Designing an antibody against a Brucella phage tail assembly protein

A phenylalanine on a short helix, with arginines nearby, is the landmark of this site on a phage tail assembly protein from Brucella. The binder is an antibody Fv. A computer model supplies every structure and outcome here; nothing is measured.

Target, possibly one domain of the protein: MENELTIPHKLLVPINDENGGKITELAFTEPDVGQMIDVEETSHREVERTMRMLAMMCGLPFQVFRKIKGRDIAQIVAKTESILGNVK

Starting design: VH: QVQLQQPGTELVKPGASVKLSCKASGYTITRDRIHWVKQRPGQGLEWIGHIYPYSDRTNYNEKFKRMATLTVDKSSSTAYMQLSSLTSEDSAVYYCARQTLRGLLALDYWGQGTSVTVSS VL: EIQMTQTTSSLSASLGDRVTISCRASQDILKFLNWYQQKPDGTVKLLIYYASKLASGVPSRFSGSGSGTDYSLTISNLEQEDIATYFCQQTFDYPFTFGGGTKLEIK

Structure prediction before any mutation:
């Protein structure tokens, strides 16, 4: 039995990773404080830090996560808001 | 304490298959991807692929996609890699390793490795 | 696929020395770079993640630096237990790839 929060998201627009084929669904796990600290140090840009956090939460390499379309990002941000706080 | 337990050796005949095990303990196996890495004697490390136990989604290095199959049995907390149609070039140590989210996709715990020998 | 190059395959140094091991990526990997230590018995452990962050339980004499395509691992005050092969790995994009390794020997 798992006590960890996991937020699923089915992509409106599936993406390709170069070696794994088509990605159609993501799972976002709640980060711990150490993960949040690590991501804070990855970029000076707030939007980029948020994207890096989301990539980490679903376990994708950042280059693959960057292929997700804006309409999916909007839904993902809305679904994960309660565990990340407000997107700035 | 996190541990990944692998058998020490496997002897296999050319053309056969082998199924390597990686038993996880000290954490909930469904949380983190398990990676598999090959090392031939005296050589470097090659990434084979990983599996995400939550969804069973796999990602493979294209070089290994036709011969390696990654699975997980959540009830026994054991990840498996099946290697098929083995040749002498497949004689190597095969490691499993846990991907941690803390390390920005780093492999924070490794098994001791299974030495696979393919000989006639 | 992103190639990782460690041009020095073998390095010899004395106890107490400071050594630097280099790793170069074939493209910008935005600091998604890890360092691993493989002991002679085959045991592998994470040393550094995200180019410069020290993994849990790793002595502070280990440090990492770099950005873009050029990265390095520095070991100060070499100890006998530091005899090992050191590998870099990128996790920016699939497939995840390792450098060829740098074997460190103590004179």
């Amino acid at each position: 039995m798992e006590n960890e929060l996991t937020i699923p998201h089915k992509l409106l627009v599936p993406i390709n990773d170069e070696n794994g084929g088509k990605i159609t669904e993501l799972a976002f796990t709640e980060p711990d404080v150490g993960q949040m600290i690590d991501v804070e140090e990855t970029s000076h840009r707030e939007v980029e830090r948020t994207m890096r956090m989301l990539a980490m939460m679903c376990g994708l390499p950042f280059q693959v996560f960057r292929k997700i379309k804006g309409r999916d990002i909007a839904q993902i941000v809305a679904k994960t808001e309660s565990i990340l706080g407000n997107v700035k | 304490q996190v541990q990944l337990q692998q058998p020490g050796t496997e002897l296999v005949k050319p053309g056969a298959s082998v199924k390597l095990s990686c038993k996880a303990s000290g954490y909930t196996i469904t949380r983190d991807r398990i990676h598999w890495v090959k090392q031939r004697p005296g050589q470097g490390l090659e990434w084979i692929g990983h599996i995400y136990p939550y969804s069973d989604r796999t990602n493979y290095n294209e070089k290994f996609k036709r011969m390696a199959t990654l699975t997980v049995d959540k009830s026994s907390s054991t990840a498996y890699m099946q290697l098929s149609s083995l040749t002498s070039e497949d004689s190597a140590v095969y490691y499993c390793a846990r991907q941690t989210l803390r390390g920005l996709l780093a492999l924070d715990y490794w098994g001791q490795g299974t030495s696979v020998t393919v000989s006639s | 696929e992103i190639q990782m190059t460690q041009t020095t395959s073998s390095l010899s140094a004395s106890l107490g020395d400071r050594v630097t091991i280099s790793c170069r990526a074939s493209q910008d990997i935005l600091k998604f770079l890890n360092w691993y230590q493989q002991k002679p018995d085959g045991t592998v452990k994470l040393l550094i993640y995200y180019a410069s962050k020290l993994a849990s339980g790793v002595p502070s004499r280990f440090s990492g630096s770099g950005s873009g395509t050029d990265y390095s691992l520095t070991i100060s005050n070499l100890e006998q237990e530091d005899i090992a092969t050191y590998f870099c790995q990128q996790t920016f994009d699939y497939p995840f790839t390792f450098g060829g390794g740098t074997k460190l020997e103590i004179k």

Binder residues carry HC or LC, for heavy or light chain, and bare residues belong to the target. Numbering runs sequentially along each chain, following no antibody scheme. Each mutant is built from and compared with the incumbent, the best design so far.

1. HC L104, in CDR-H3, rests against M56. Does HC L104Y improve complementarity with the target? No, predicted binding worsens greatly. The model cannot place the mutant with confidence, so there are no new contacts to read. The larger, more polar tyrosine may not fit the space against the target's helices.

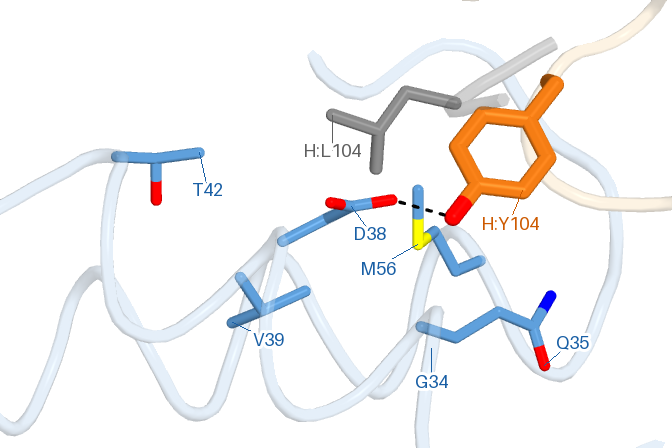
HC L104Y near target D38, V39 and M56, with the old side chain gray, the new one orange and the target's residues blue. Throughout, dashed lines are the polar contacts of just the one model drawn; the text counts only contacts that most of the models share.

2. HC T30, in CDR-H1, only grazes E2. True or false: the HC T30L mutant is predicted to bind less tightly than the incumbent? False; binding is roughly equal, and the incumbent stays. The leucine finds no lasting contact, while HC N59 trades its hydrogen bond with D17 for contact with G20. This position is probably too peripheral to matter much.

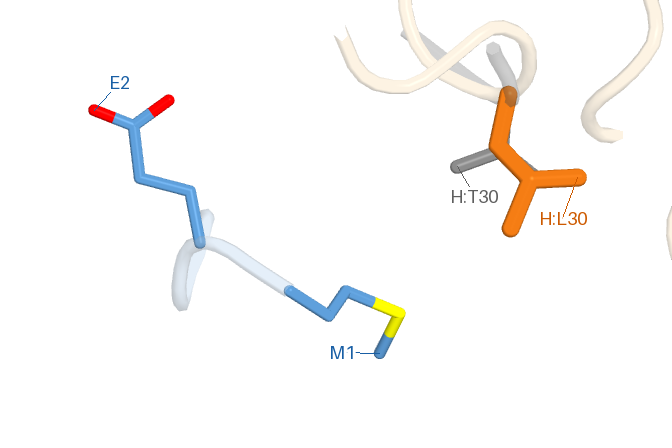
HC T30L with target M1 and E2.

3. HC L101, in CDR-H3, lies against Q35 and M56. Is HC L101M better, worse or tied in predicted binding? Tied, so leucine stays. Methionine keeps both neighbours and also reaches T29 and M57. One flexible, greasy side chain seems to serve about as well as the other, despite the extra reach.

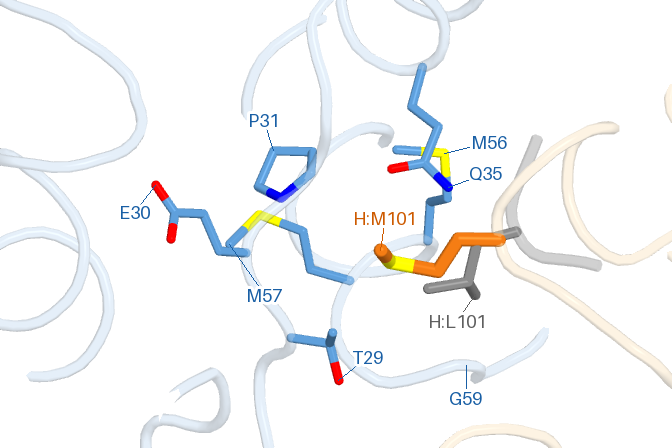
HC L101M with target T29, Q35, M56 and M57.

4. LC Y50, in CDR-L2, leans on T42 and hydrogen-bonds to R52. Is LC Y50Q expected to enhance affinity, reduce it or be neutral? It is neutral, and is not kept. Glutamine touches D38 and T42 and hydrogen-bonds to the D38 backbone. That may offset the lost bond to R52 and some packing lost elsewhere.

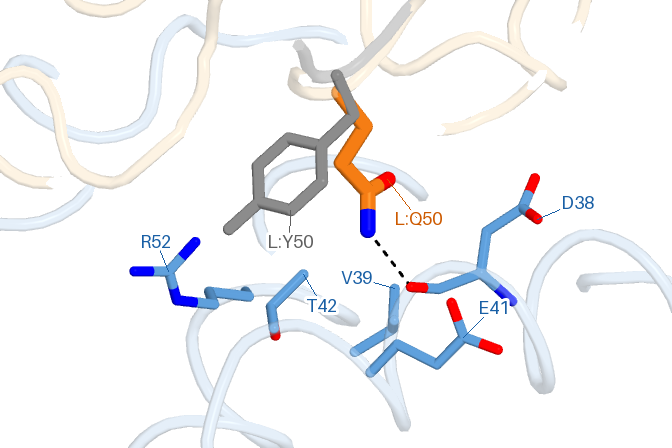
LC Y50Q with target D38, T42 and R52.

5. LC F32, in CDR-L1, sits against R52 and F62, while LC S52, in CDR-L2, has no lasting target contact. What do LC F32Y and LC S52T together do to predicted affinity? They raise it, and this mutant becomes the incumbent. Tyrosine keeps the ring contacts and adds a hydrogen bond to R52; threonine stays clear of the target. The new hydroxyl is a plausible cause, but neither edit is tested alone.

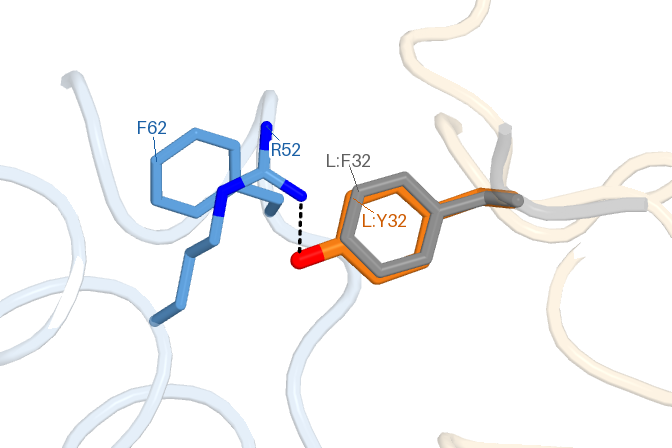
LC F32Y with target R52 and F62.

6. LC D93, in CDR-L3, touches Q63 and lies close to the like-charged E18. Does LC D93H strengthen binding? No, predicted binding gets much weaker, and no reliable pose emerges. Removing a like charge might seem helpful, so the contacts do not explain this. Perhaps aspartate supports the loop's shape, or a ring is too bulky here.

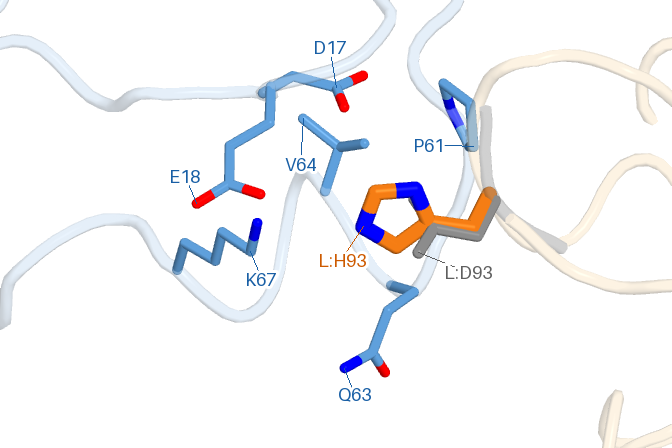
LC D93H with target D17, E18, Q63 and K67.

7. HC Y52, in CDR-H2, just brushes A27. Does HC Y52H improve the fit to the target? No, modelled binding worsens. Histidine makes no steady contact, HC R31 loses a salt bridge with E4, and HC L101 leaves M56. The smaller, more polar ring may support the neighbouring loops less well.

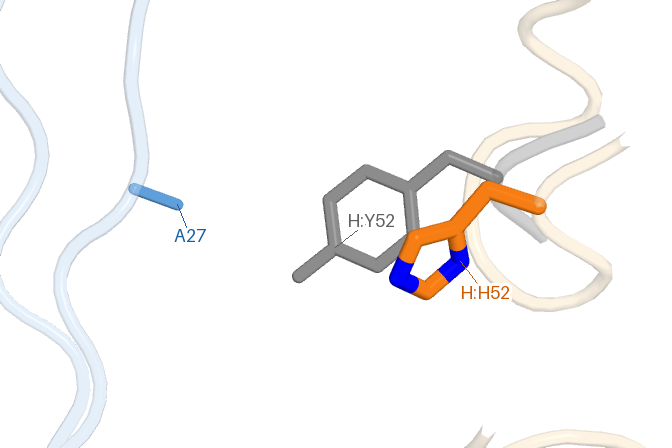
HC Y52H with target A27.

8. LC L30, in CDR-L1, lies against F62. True or false: the LC L30E mutant is expected to bind less tightly than the incumbent? False; it binds more tightly in the model and takes over as incumbent. Glutamate forms salt bridges with R52 and R66. These apparently outweigh the nearby negative charge of E48 and several losses, including the F62 contact and the hydrogen bond from LC Y50 to R52.

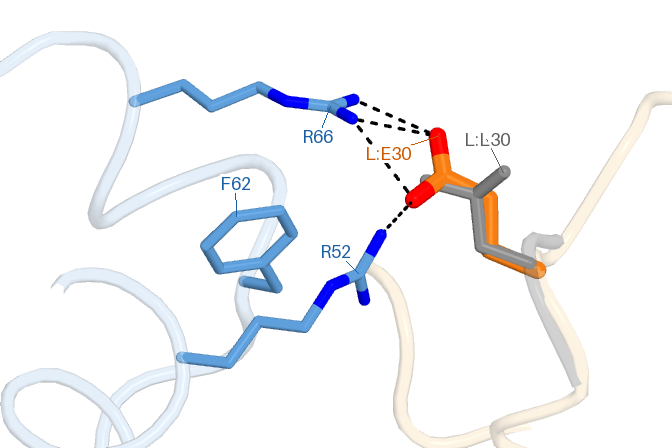
LC L30E with target R52, F62 and R66.

9. HC R31, in CDR-H1, lies along E4 and forms a salt bridge with it. Does HC R31Y come out better, worse or tied? Worse, by prediction. Tyrosine touches E4 and T6 but cannot pair charges. New hydrogen bonds from HC Y60 and HC K65 to N19 do not make up the difference, suggesting that the positive charge matters beside this acidic stretch.

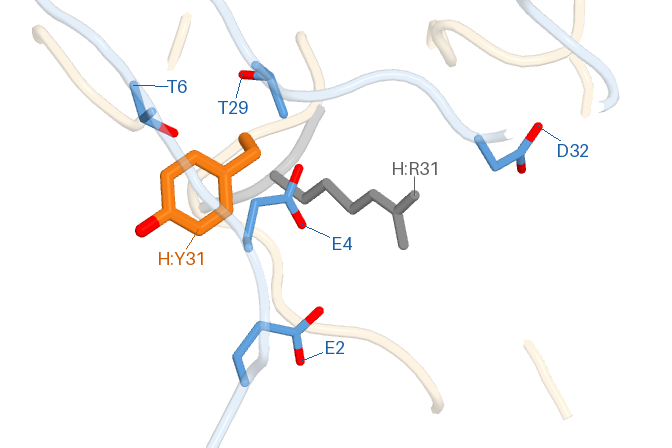
HC R31Y with target E2, E4 and T6.

10. In the incumbent, HC R31 pairs with E4 and HC L101 touches T29. Are HC R31I and HC L101V together affinity-enhancing, affinity-reducing or neutral? The model finds them affinity-reducing. Isoleucine contacts T29 instead of E4, valine only skims Q35 and M56, and HC Y54 leaves T6. Losing the salt bridge fits the previous result, but the shorter valine may share the blame.

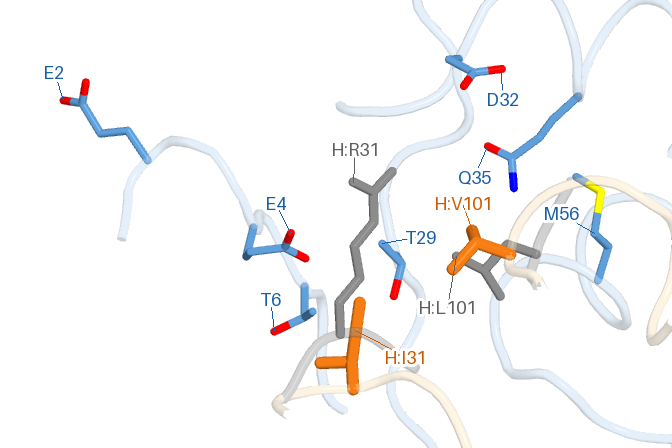
HC R31I and HC L101V with target E4, T29, Q35 and M56.

11. HC Y52 now rests on A27. What does HC Y52L do to predicted affinity? It leaves it about the same, and tyrosine stays. Leucine makes only glancing contact with A27. Since histidine fares worse here, hydrophobic bulk may count for more than an aromatic ring as such.

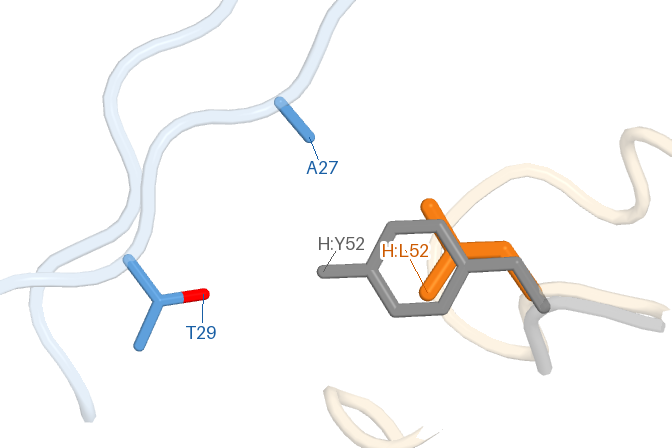
HC Y52L with target A27 and T29.

12. LC D93 still touches Q63, and its like-charged neighbour is now D17. Does LC D93Y strengthen binding? No, computed binding gets far weaker. Tyrosine reaches E18, Q63 and V64 and hydrogen-bonds to K67, but LC E30 loses its salt bridge with R66 and LC Y32 leaves F62. As with histidine, a ring in place of aspartate may unsettle the surrounding loops.

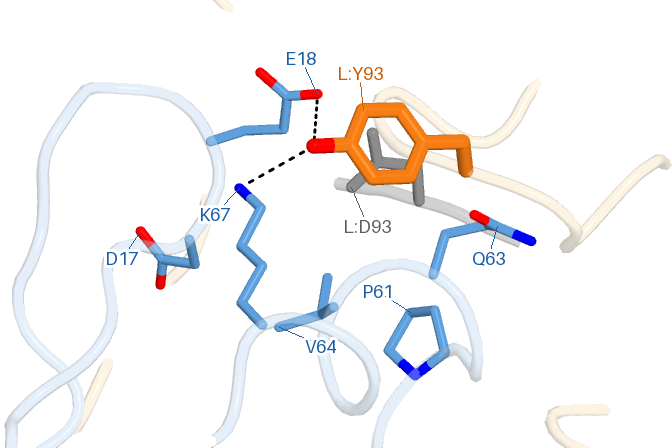
LC D93Y with target D17, E18, Q63, V64 and K67.

13. HC R33, in CDR-H1, hydrogen-bonds to the C58 backbone and touches G59. Does HC R33F improve complementarity? Yes, predicted binding improves, giving a new incumbent. The ring covers C58 and G59, HC R57 takes over the bond to the C58 backbone, and HC Y52 gains a hydrogen bond to T29. This uncharged patch probably suits a flat, nonpolar group better than a charged one.

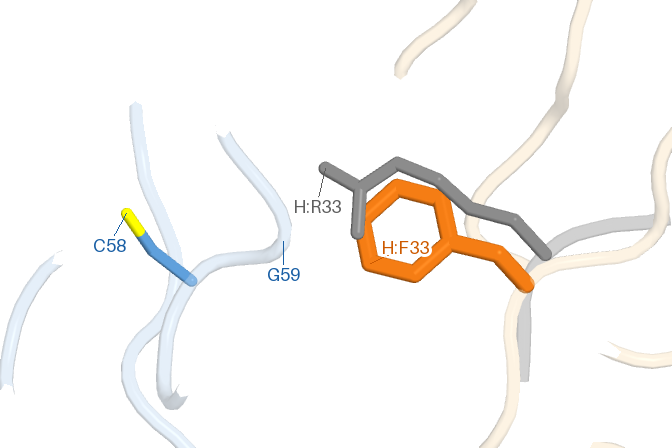
HC R33F with target C58 and G59.

14. LC Y32 hydrogen-bonds to R52 and touches F62. LC F92, in CDR-L3, lies against F62 and Q63, bonding to them backbone to backbone. True or false: the mutant with LC Y32W and LC F92D is predicted to bind less tightly? True, far less tightly, and its pose is uncertain. Tryptophan lacks the hydroxyl and may crowd R52, while aspartate puts a charge in place of a ring beside F62. Either or both could be responsible.

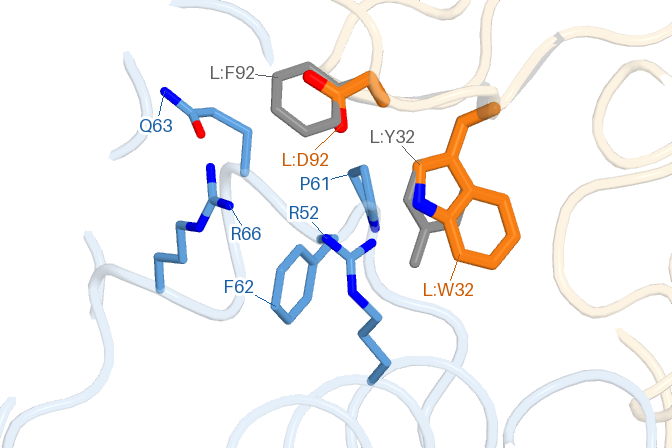
LC Y32W and LC F92D, laid onto the earlier design's pose, with target R52, F62 and Q63.

15. LC T91, in CDR-L3, lightly touches P61 and F62, next to LC F92 on F62 and Q63. Is LC T91S with LC F92Y better, worse or tied? Worse, in the prediction. Serine grazes only P61. Tyrosine keeps the backbone bond to Q63 and adds hydrogen bonds to Q63 and R66, but loses both the packing and the backbone bond with F62. A looser hold on F62 is a likely cost, though the edits cannot be separated.

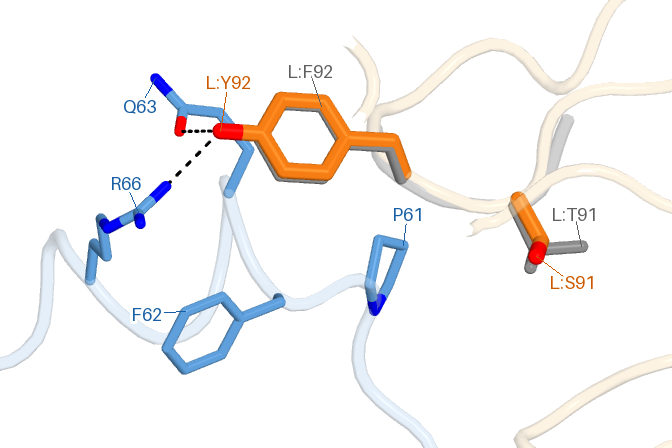
LC T91S and LC F92Y with target P61, F62, Q63 and R66.

16. LC Y94, in CDR-L3, nestles among N19, G20, P61 and V64. Does LC Y94E enhance affinity, reduce it or leave it alone? It sharply reduces predicted affinity, and the model settles on no trustworthy pose. Glutamate probably cannot replace a ring against proline and valine, and it brings negative charge near D17.

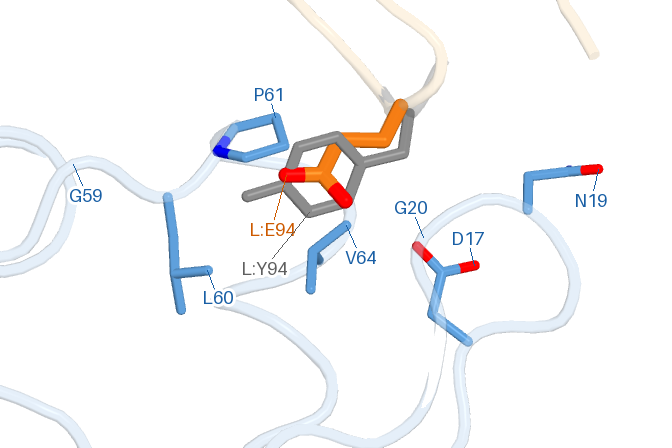
LC Y94E, laid onto the earlier design's pose, with target D17, N19, G20, P61 and V64.

The best design is mutant 13, carrying HC R33F with LC L30E, LC F32Y and LC S52T. It is predicted to bind far better than the starting design, with a confidently modelled interface.

Final design: VH: QVQLQQPGTELVKPGASVKLSCKASGYTITRDFIHWVKQRPGQGLEWIGHIYPYSDRTNYNEKFKRMATLTVDKSSSTAYMQLSSLTSEDSAVYYCARQTLRGLLALDYWGQGTSVTVSS VL: EIQMTQTTSSLSASLGDRVTISCRASQDIEKYLNWYQQKPDGTVKLLIYYATKLASGVPSRFSGSGSGTDYSLTISNLEQEDIATYFCQQTFDYPFTFGGGTKLEIK

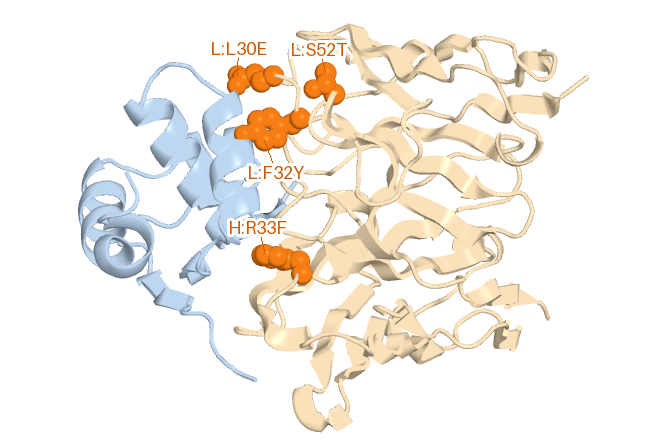
The whole final complex, with the target pale blue, the binder pale orange and the side chains that differ from the start as orange spheres.

The predictions favor a binder that covers the largely nonpolar stretch from M56 to V64. That means leucine at HC 104 against M56, leucine or methionine at HC 101, and phenylalanine at HC 33 over C58 and G59. Tyrosine at LC 94 belongs against P61 and V64. Tyrosine at LC 32 and phenylalanine at LC 92 flank F62, though the evidence for each comes from paired edits.

Around that core, the predictions favor matched charges: glutamate at LC 30 for R52 and R66, and arginine at HC 31 for E2 and E4. HC 30 and LC 50 tolerate the edits tried, and HC 52 accepts tyrosine or leucine. The model disfavors tyrosine at HC 104, histidine at HC 52, an acid at LC 94, an uncharged residue at HC 31 and a ring replacing LC D93. Extra contacts alone do not make a better design here, especially when the hold on F62 loosens.